Engineer: A glutamate on one of the target's helices stands out at this site, with binder hydrogen bonds converging on it. The target is a DUF4258 domain-containing protein from Ignavibacteriota, and the binder is a nanobody, numbered sequentially along its chain.

Target: MKSITLIKYTRHSKRRLKLYNISESEVELIIKFGTKVEVEGNKYESIYHFDDKILPLKVVYKVIGNDYIILTSYPLKRGIEK

Starting binder: EVQLQASGGGLVQAGGSLRLSCAASGSNFRIVAMAWYRQSPGKERELVAKSSLLSTTYADSVKGRFTISNDAAKNTVDLQMNSLKPEDTAVYYCNANWIPANRPRPRLNEVWGQGTQVTVSS

Modelled complex:
Amino acid sequence: MKSITLIKYTRHSKRRLKLYNISESEVELIIKFGTKVEVEGNKYESIYHFDDKILPLKVVYKVIGNDYIILTSYPLKRGIEK
Amino acid sequence: EVQLQASGGGLVQAGGSLRLSCAASGSNFRIVAMAWYRQSPGKERELVAKSSLLSTTYADSVKGRFTISNDAAKNTVDLQMNSLKPEDTAVYYCNANWIPANRPRPRLNEVWGQGTQVTVSS
């Protein structure tokens, strides 16, 4: 099958999404439109602040080939931007 | 304010095909994901296929038989359903996630279309 792009969520990231009530659509928006920082060669962090959220949200992910692996996601605490 | 209009359901014999279509309309919006869900009587609504910003996903039960496709310029999503089986009988709902196009920090919104019945006879 000529699958194009896959997004895979680790068990940890699924737990975080449920814990913080973060939807997969929000994760994708954060990746697409957020402020992106490369942490390692294929690992990235992206941060985005939705108008209806008190705190900005971070997604930590890897890109391997055409696929995304979502490692974690969580709201940033006030005064902490990492 | 986004509205979804679904069409294309009906009655078909097993082994047949149907194509569902869903169109989004409104002002100042951008679609970030569109999906088809289905619900049989007495069962929970389940995801059938989703086309999002970064990926395309299918339920295991429809892989290889169903194909989701979108047209971002027309804000439409179609579901081509081939090799239909009686167990595909359900009410099919389109769903969209959208954001306002005229704001710098948009909130994510969700909207559902009206269901369309698909009946597959043996």
């Amino acid at each position: 099958m000529k699958s194009i792009t896959l997004i895979k969520y680790t068990r940890h990231s699924k737990r975080r999404l449920k814990l913080y009530n973060i939807s997969e659509s929000e994760v994708e928006l954060i990746i697409k439109f957020g402020t992106k920082v490369e942490v390692e060669g294929n690992k990235y962090e992206s941060i985005y602040h939705f108008d209806d959220k008190i705190l900005p949200l971070k997604v930590v992910y890897k890109v391997i080939g055409n696929d995304y692996i979502i490692l974690t996601s969580y709201p940033l605490k006030r005064g902490i931007e990492k | 304010e986004v509205q979804l209009q679904a069409s294309g359901g009906g009655l078909v014999q097993a082994g047949g095909s149907l194509r569902l279509s869903c169109a989004a309309s409104g002002s100042n919006f951008r679609i970030v994901a569109m999906a088809w869900y289905r619900q049989s009587p007495g069962k929970e609504r389940e995801l059938v296929a989703k086309s999002s910003l970064l990926s395309t996903t299918y339920a295991d039960s429809v892989k290889g038989r169903f194909t989701i496709s979108n047209d971002a310029a027309k804000n439409t999503v179609d579901l081509q359903m081939n090799s239909l089986k009686p167990e595909d009988t359900a009410v099919y709902y389109c769903n969209a996630n959208w954001i306002p196009a005229n704001r710098p920090r948009p909130r994510l919104n969700e909207v559902w279309g009206q269901g369309t019945q698909v009946t597959v006879s043996s």

Analyst: That is the target's Glu28, held by the binder's CDR2 loop, while CDR3 reaches the target's Ser25 and its loop from His49 to Asp52. All structures and changes in binding here are computed, with no measurement to confirm them. Each trial is compared with the parent sequence, the best design up to that point.

Engineer: Should Ser52His+Ser55Pro+Arg107Asn bind worse than the parent sequence?

Analyst: Yes, it is predicted to bind far worse. In the parent, binder Ser52 hydrogen-bonds to target Glu28, binder Ser55 rests against target Ile7, and binder Arg107 forms a salt bridge with target Asp52. The variant has no reliable placement on the target. Histidine may crowd the glutamate, proline may distort CDR2, and asparagine cannot pair charges.

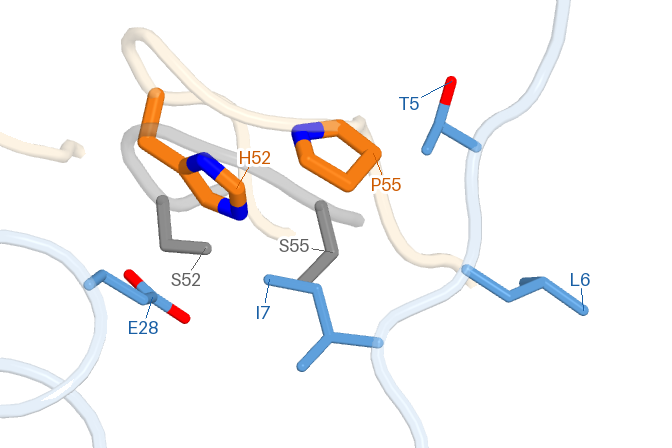
Ser55Pro and Ser52His near target Ile7 and Glu28, with old side chains gray, new ones orange and target residues blue. The close-ups each come from a single predicted structure, whose polar contacts are dashed; a bond that most other predictions lack is treated as absent in the text.

Engineer: Does Arg30Ile+Val32Leu+Leu53Arg bind better or worse?

Analyst: Much worse in the prediction. Binder Val32 and Leu53 both cover target Leu29, while binder Arg30 only grazes target Phe33. No dependable complex emerges, but Leu53 also lies against target Lys32, so an arginine there plausibly brings like charges together.

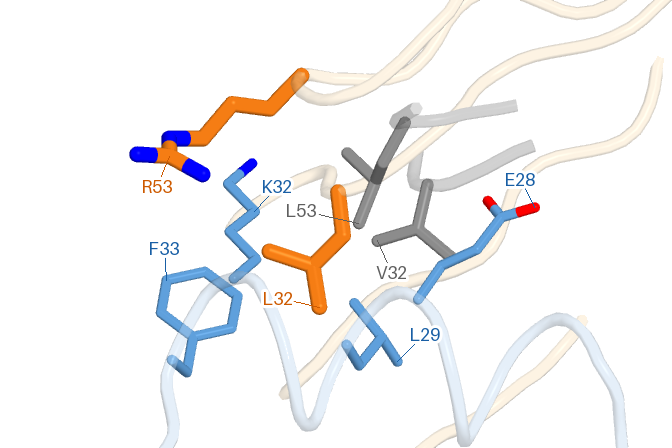
Leu53Arg and Val32Leu beside target Glu28, Leu29, Lys32 and Phe33.

Engineer: Could Thr56Ile+Asn97Phe+Pro106Met cost the binder some grip?

Analyst: No, the predicted grip tightens, and this becomes the parent sequence. Binder Pro106 in CDR3 only skims the target. Methionine there nestles among target Leu29, Phe33, Tyr48 and Phe50, and its backbone hydrogen-bonds to target Tyr48 and Asp51. A flexible, nonpolar side chain suits that largely aromatic patch, and unlike proline it has a backbone NH to donate.

There are costs. On the binder, Phe97 gives up asparagine's hydrogen bond to target Ser25, Ile99 eases off target Leu29, Arg105 loses its backbone bond to target Asp51, and Arg107 loses its salt bridge. Binder Ile56 stays peripheral. Methionine is the likeliest source of the gain, though the edits come together.

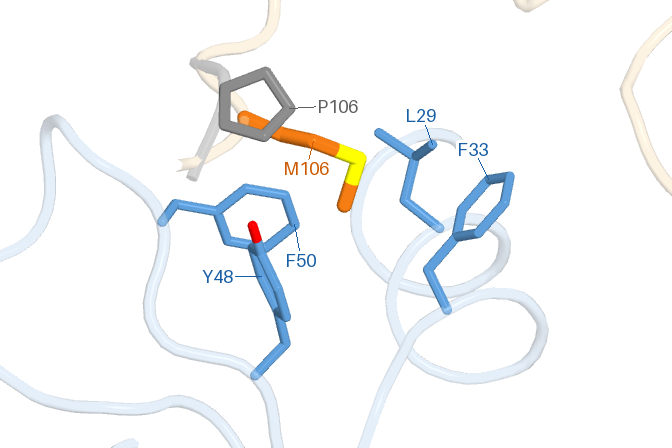
Pro106Met with target Leu29, Phe33, Tyr48 and Phe50.

Engineer: What does Ile56His+Arg103Gln+Leu108Gln do to binding?

Analyst: It weakens predicted binding sharply, leaving no trustworthy structure. Binder Ile56 just brushes target Ile4, and binder Arg103 has no lasting partner. Binder Leu108 lies against Ser25 and Glu26 on the target's helix, so making it polar is the most obvious suspect.

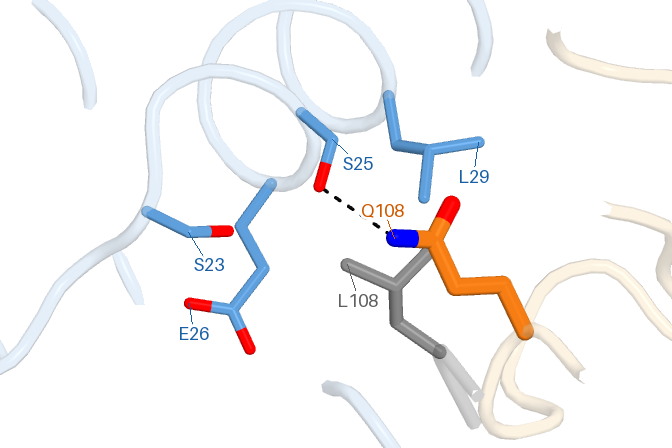
Leu108Gln near target Ser25, Glu26 and Leu29.

Engineer: Can I order Ser52Gly+Phe97Leu+Arg107Ser without worrying about losing binding?

Analyst: No, binding is expected to drop. Glycine removes the hydroxyl through which binder Ser52 bonds to target Glu28, and binder Leu97 meets target Ser25 as lightly as phenylalanine does. Binder Ser107 gains a hydrogen bond to the backbone of target Asp52, and binder Lys50 gains one to target Ser25. However, binder Met106 slips off target Leu29 and Phe33, so the new bonds apparently fail to cover the losses.

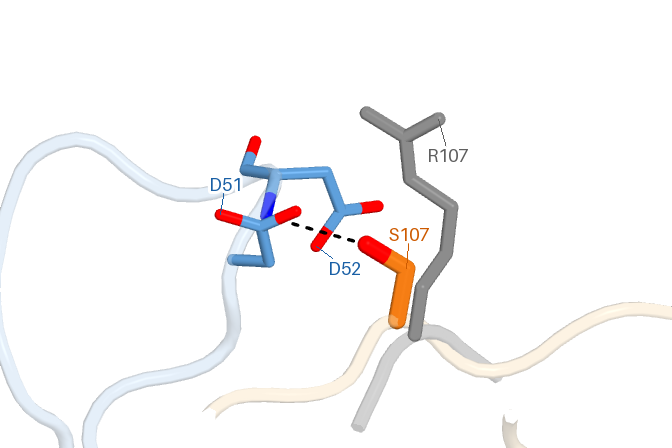
Arg107Ser beside target Asp51 and Asp52.

Engineer: Should I expect Arg30Asn+Ser52Asp to bind worse than the parent sequence?

Analyst: Yes, far worse by prediction, with no settled binding position. Binder Arg30 has little contact to lose. At binder position 52, aspartate swaps a hydrogen-bond donor for a negative charge beside target Glu28, which probably repels it.

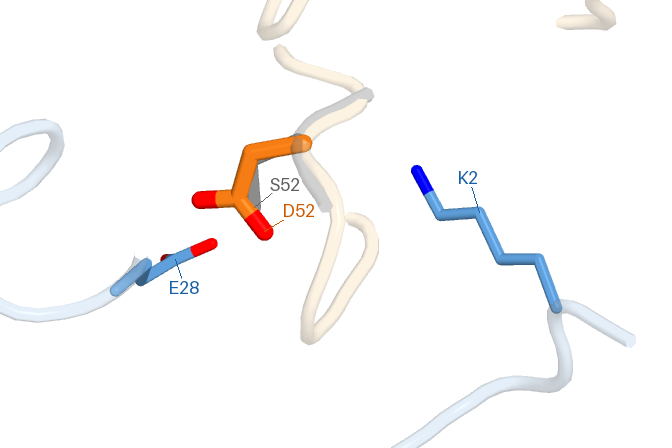
Ser52Asp near target Lys2 and Glu28, with the variant laid onto the earlier design's pose.

Engineer: Is Ser55Met+Arg105Gly better or worse?

Analyst: Worse; predicted binding drops steeply. In the parent, binder Arg105 hydrogen-bonds to target His49 and forms a salt bridge with target Asp51. Glycine has no side chain for either job, and methionine may be too large where binder Ser55 meets target Ile7. The complex is too uncertain to show which matters more.

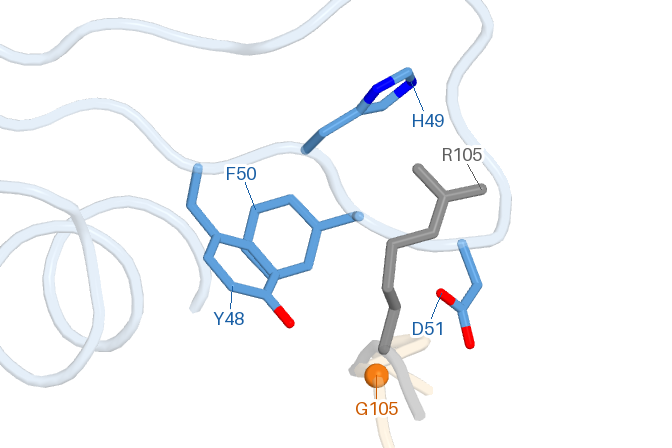
Arg105Gly with target Tyr48, His49, Phe50 and Asp51.

Engineer: Could Ala33Ser+Met106Arg loosen the binder's hold?

Analyst: Yes, the computed hold loosens greatly, and no credible placement remains. Binder Ala33 only grazes target Ser25. Arginine at binder position 106 would push a charge into the nonpolar patch that methionine fills, a likely mismatch.

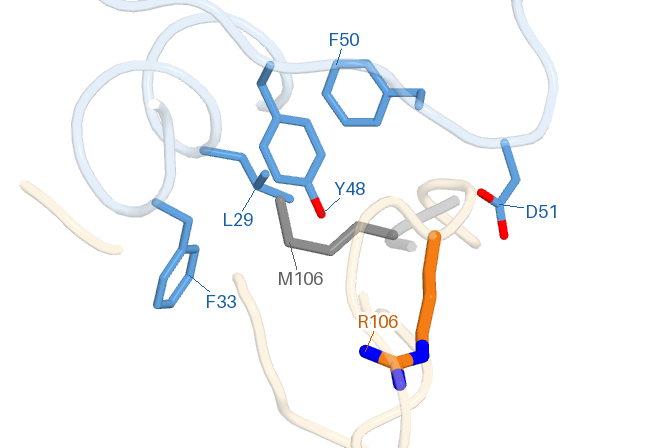
Met106Arg among target Leu29, Phe33, Tyr48, Phe50 and Asp51.

Engineer: How does Lys50Leu+Ile56Tyr affect binding?

Analyst: It greatly weakens modelled binding. Binder Lys50 and Ile56 make only glancing contact with target Ser25 and Ile4, respectively, and the variant gives no reliable complex. Such light contacts don't explain so large a loss.

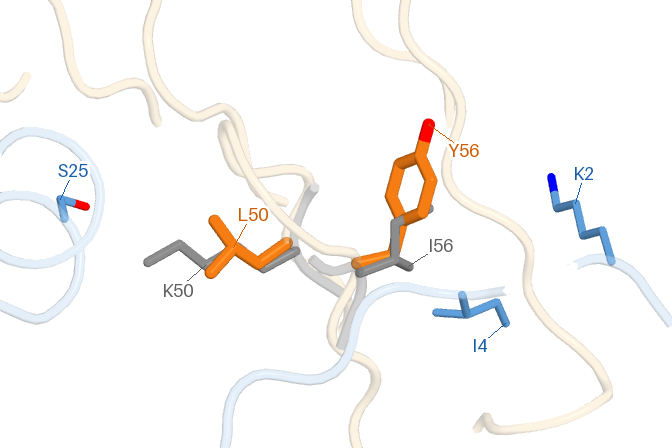
Ile56Tyr and Lys50Leu near target Lys2, Ile4 and Ser25.

Engineer: Is Ala33Ser+Arg103Pro safe to order?

Analyst: No, predicted binding falls a long way. Binder position 33 still grazes target Ser25, and position 103 still has no steady partner. Yet binder Arg105 loses a hydrogen bond to target His49, and binder Met106 loses its backbone bond to target Tyr48. Proline may reshape CDR3 just ahead of those residues, although the serine cannot be cleared.

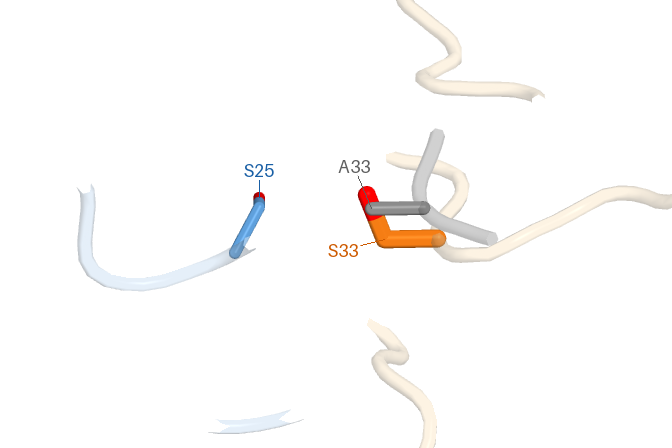
Ala33Ser beside target Ser25.

Engineer: Would Ser51Lys+Leu53Phe+Ile99Leu bind worse than the parent sequence?

Analyst: Yes, the prediction is far worse, with no convincing bound arrangement. Binder Leu53 covers target Leu29 while its backbone bonds to target Glu28, and a rigid ring may not fit there. Binder Ser51 and Ile99 have little or no target contact, though a long lysine could disturb CDR2 itself.

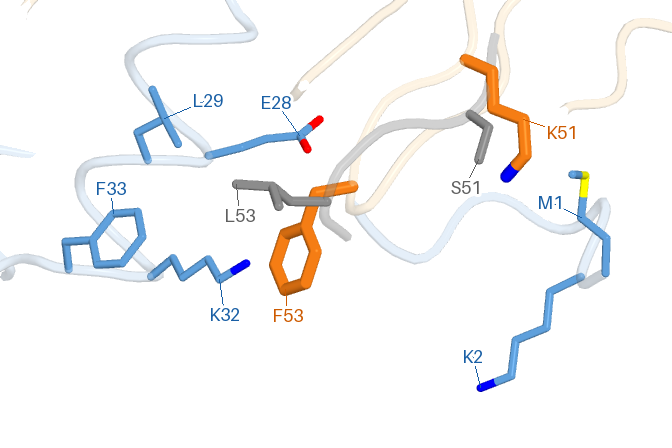
Leu53Phe and Ser51Lys near target Glu28, Leu29, Lys32 and Phe33.

Engineer: Does Arg30Tyr+Ser52Thr come out better or worse?

Analyst: Worse; predicted binding declines. Binder Thr52 keeps the hydrogen bond to target Glu28 and presses closer against it, while binder Tyr30 loses arginine's faint contact with target Phe33. The contacts offer no clear cause, but keeping the hydroxyl does not guarantee the same result.

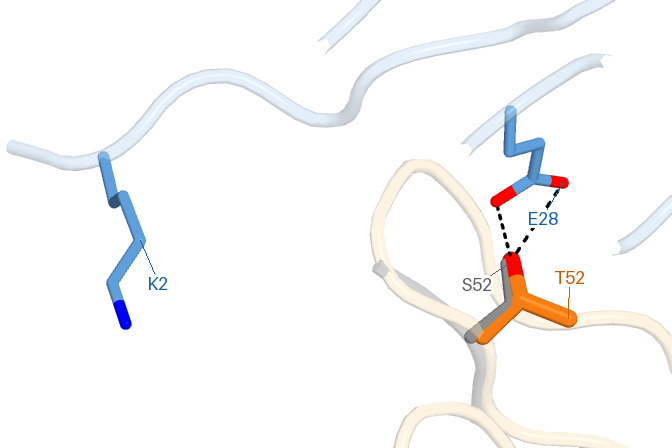
Ser52Thr near target Lys2 and Glu28.

Engineer: Could Arg30Val+Val32Leu+Leu108Asp cost some grip?

Analyst: Yes, a great deal in the prediction, and the binder's position becomes uncertain. Aspartate replacing binder Leu108 would put a negative charge against target Glu26. Leucine may also overfill the space where binder Val32 meets target Leu29, while binder Arg30 has only a marginal contact at stake.

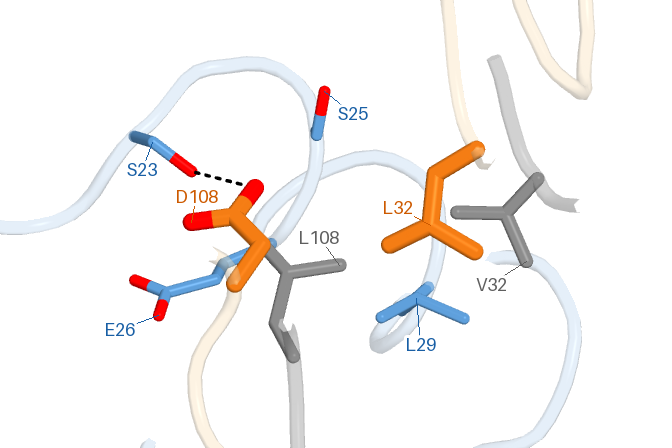
Leu108Asp and Val32Leu near target Ser25, Glu26 and Leu29.

Engineer: What does Pro100Arg+Asn102Gly do to binding?

Analyst: It strengthens predicted binding, and both edits join the parent sequence. Neither of these binder CDR3 positions touches the target steadily, before or after, so contacts don't explain the gain. Removing a proline and adding a glycine may let the loop settle more easily, or the positive charge may suit this acidic site, but both ideas are conjecture.

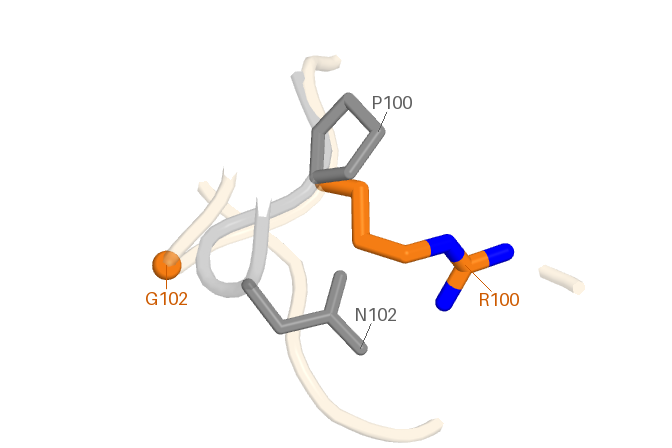
Pro100Arg and Asn102Gly, with no target residue close enough to be drawn.

Engineer: Can I order Ser52Asp+Tyr58Asn+Phe97His without losing binding?

Analyst: No, the modelled binding drops. Binder Asp52 now hydrogen-bonds to target Ser25 instead of Glu28, but sits near that glutamate's like charge. Binder His97 adds a hydrogen bond to target Ser25, and binder position 58 stays out of contact. Binder Lys50 gains a salt bridge with target Glu24, and binder Ser55 a hydrogen bond to target Glu28, while binder Leu54 leaves target Tyr68. Repulsion and lost packing may outweigh the extra polar contacts.

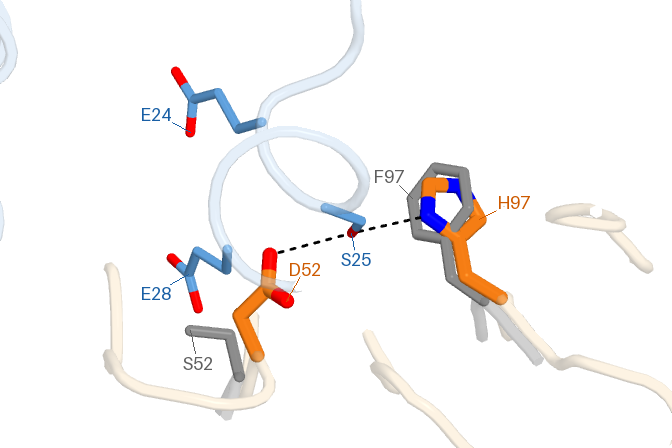
Ser52Asp and Phe97His with target Glu24, Ser25 and Glu28.

Engineer: Should Ser52Tyr+Tyr58Phe+Phe97Leu bind worse than the parent sequence?

Analyst: Yes, far worse as computed, without a dependable complex. Tyrosine carries its hydroxyl much farther out than binder Ser52 does, probably overshooting target Glu28 and crowding the site. The other edits alter binder Phe97, which rests on target Ser25, and binder Tyr58, which has no steady contact.

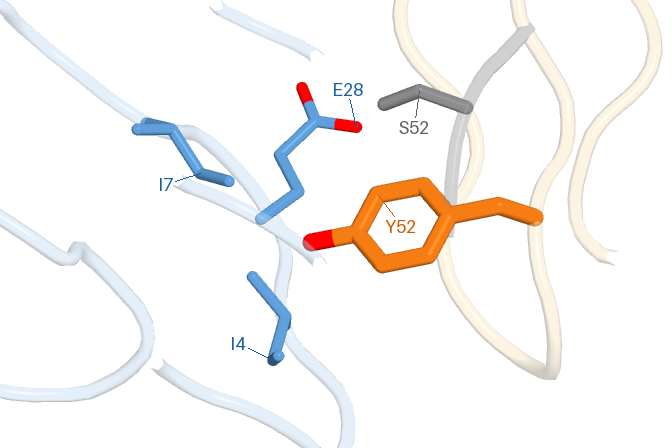
Ser52Tyr near target Ile4, Ile7 and Glu28.

Engineer: Does Ser52Gly+Arg105Tyr+Met106Gly bind better or worse?

Analyst: Much worse in the prediction. Binder Gly52 cannot keep the hydrogen bond to target Glu28. Binder Tyr105 lies against target Tyr48 and His49 but loses arginine's hydrogen bond and salt bridge. Binder Gly106 keeps the backbone bond to target Tyr48, yet leaves the nonpolar patch empty. Gains elsewhere, such as binder Arg30 settling on target Phe33, evidently don't compensate.

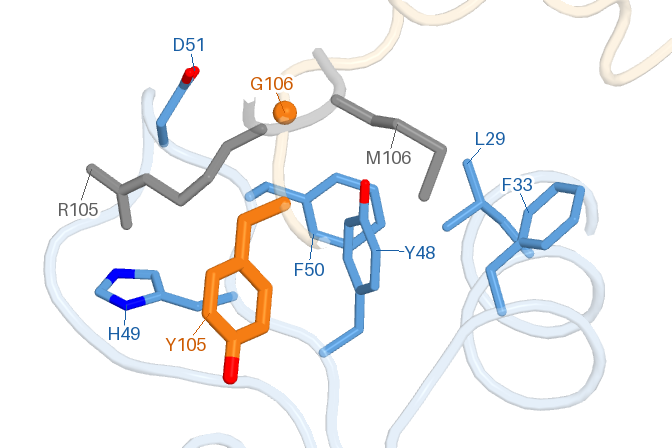
Met106Gly and Arg105Tyr with target Leu29, Phe33, Tyr48, His49, Phe50 and Asp51.

Engineer: Could Phe97Asn+Arg100Pro+Met106Ser weaken the grip?

Analyst: Yes, the predicted grip loosens greatly. Binder Asn97 regains its hydrogen bond to target Ser25, and binder Pro100 remains out of contact. Binder Ser106 preserves methionine's backbone bonds but none of its packing, which suggests those bonds alone are not enough. Binder Val32 and Leu53 also leave target Leu29, with Leu53 shifting toward target Glu28 and Lys32, and binder Arg105 loses its salt bridge.

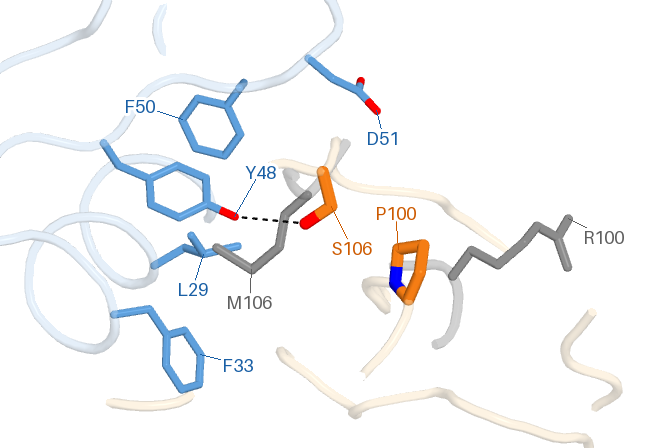
Met106Ser and Arg100Pro, shown with target Leu29, Phe33, Tyr48, Phe50 and Asp51.

Engineer: What does Ser55Gly+Arg105Tyr do to binding?

Analyst: It weakens predicted binding severely, and no reliable placement is found. Glycine removes the side chain with which binder Ser55 meets target Ile7. Tyrosine lacks the charge that pairs binder Arg105 with target Asp51. Either change could contribute.

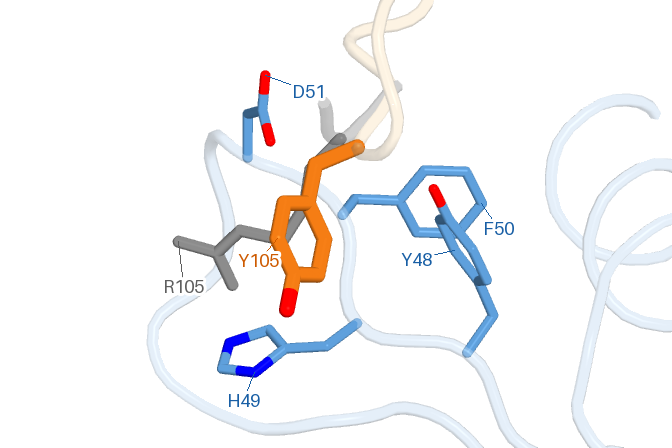
Arg105Tyr beside target Tyr48, His49, Phe50 and Asp51.

Engineer: Which design comes out best overall?

Analyst: The one carrying Thr56Ile+Asn97Phe+Pro106Met and Pro100Arg+Asn102Gly. It is predicted to bind far better than the starting binder, with moderate confidence in the modelled interface.

Final binder: EVQLQASGGGLVQAGGSLRLSCAASGSNFRIVAMAWYRQSPGKERELVAKSSLLSITYADSVKGRFTISNDAAKNTVDLQMNSLKPEDTAVYYCNAFWIRAGRPRMRLNEVWGQGTQVTVSS

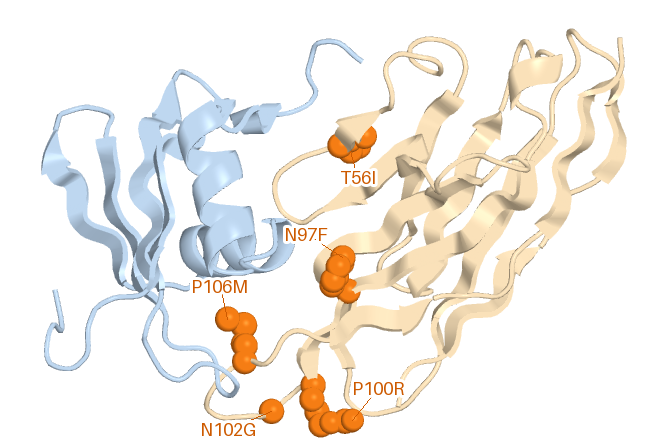
The whole final complex, with the target pale blue, the binder pale orange and side chains that differ from the start as orange spheres.

Engineer: So what does this target want from a binder?

Analyst: The predictions favor a flexible, nonpolar side chain such as methionine at binder position 106, filling the patch of target Leu29, Phe33, Tyr48 and Phe50 while its backbone bonds to the target. Next door, they favor binder Arg105 for target His49 and Asp51.

At target Glu28, they favor the small hydroxyl of binder Ser52, backed by the backbone bonds of binder Leu53 and Leu54. Those leucines, with binder Val32, cover target Leu29, Ile7, Ile31 and Tyr68. Binder Ser55 meets target Ile7, binder Phe97 and Leu108 rest on the helix around target Ser25, and binder Arg107 lies against target Asp52.

Every trial combines edits, so single-position lessons remain inferences. Still, the predictions argue against acids beside target Glu26 or Glu28, extra bulk at binder positions 52 and 53, charged or tiny residues at binder position 106, and trading nonpolar packing for more hydrogen bonds. They also suggest caution with proline at binder positions 100 and 103, even though neither steadily touches the target.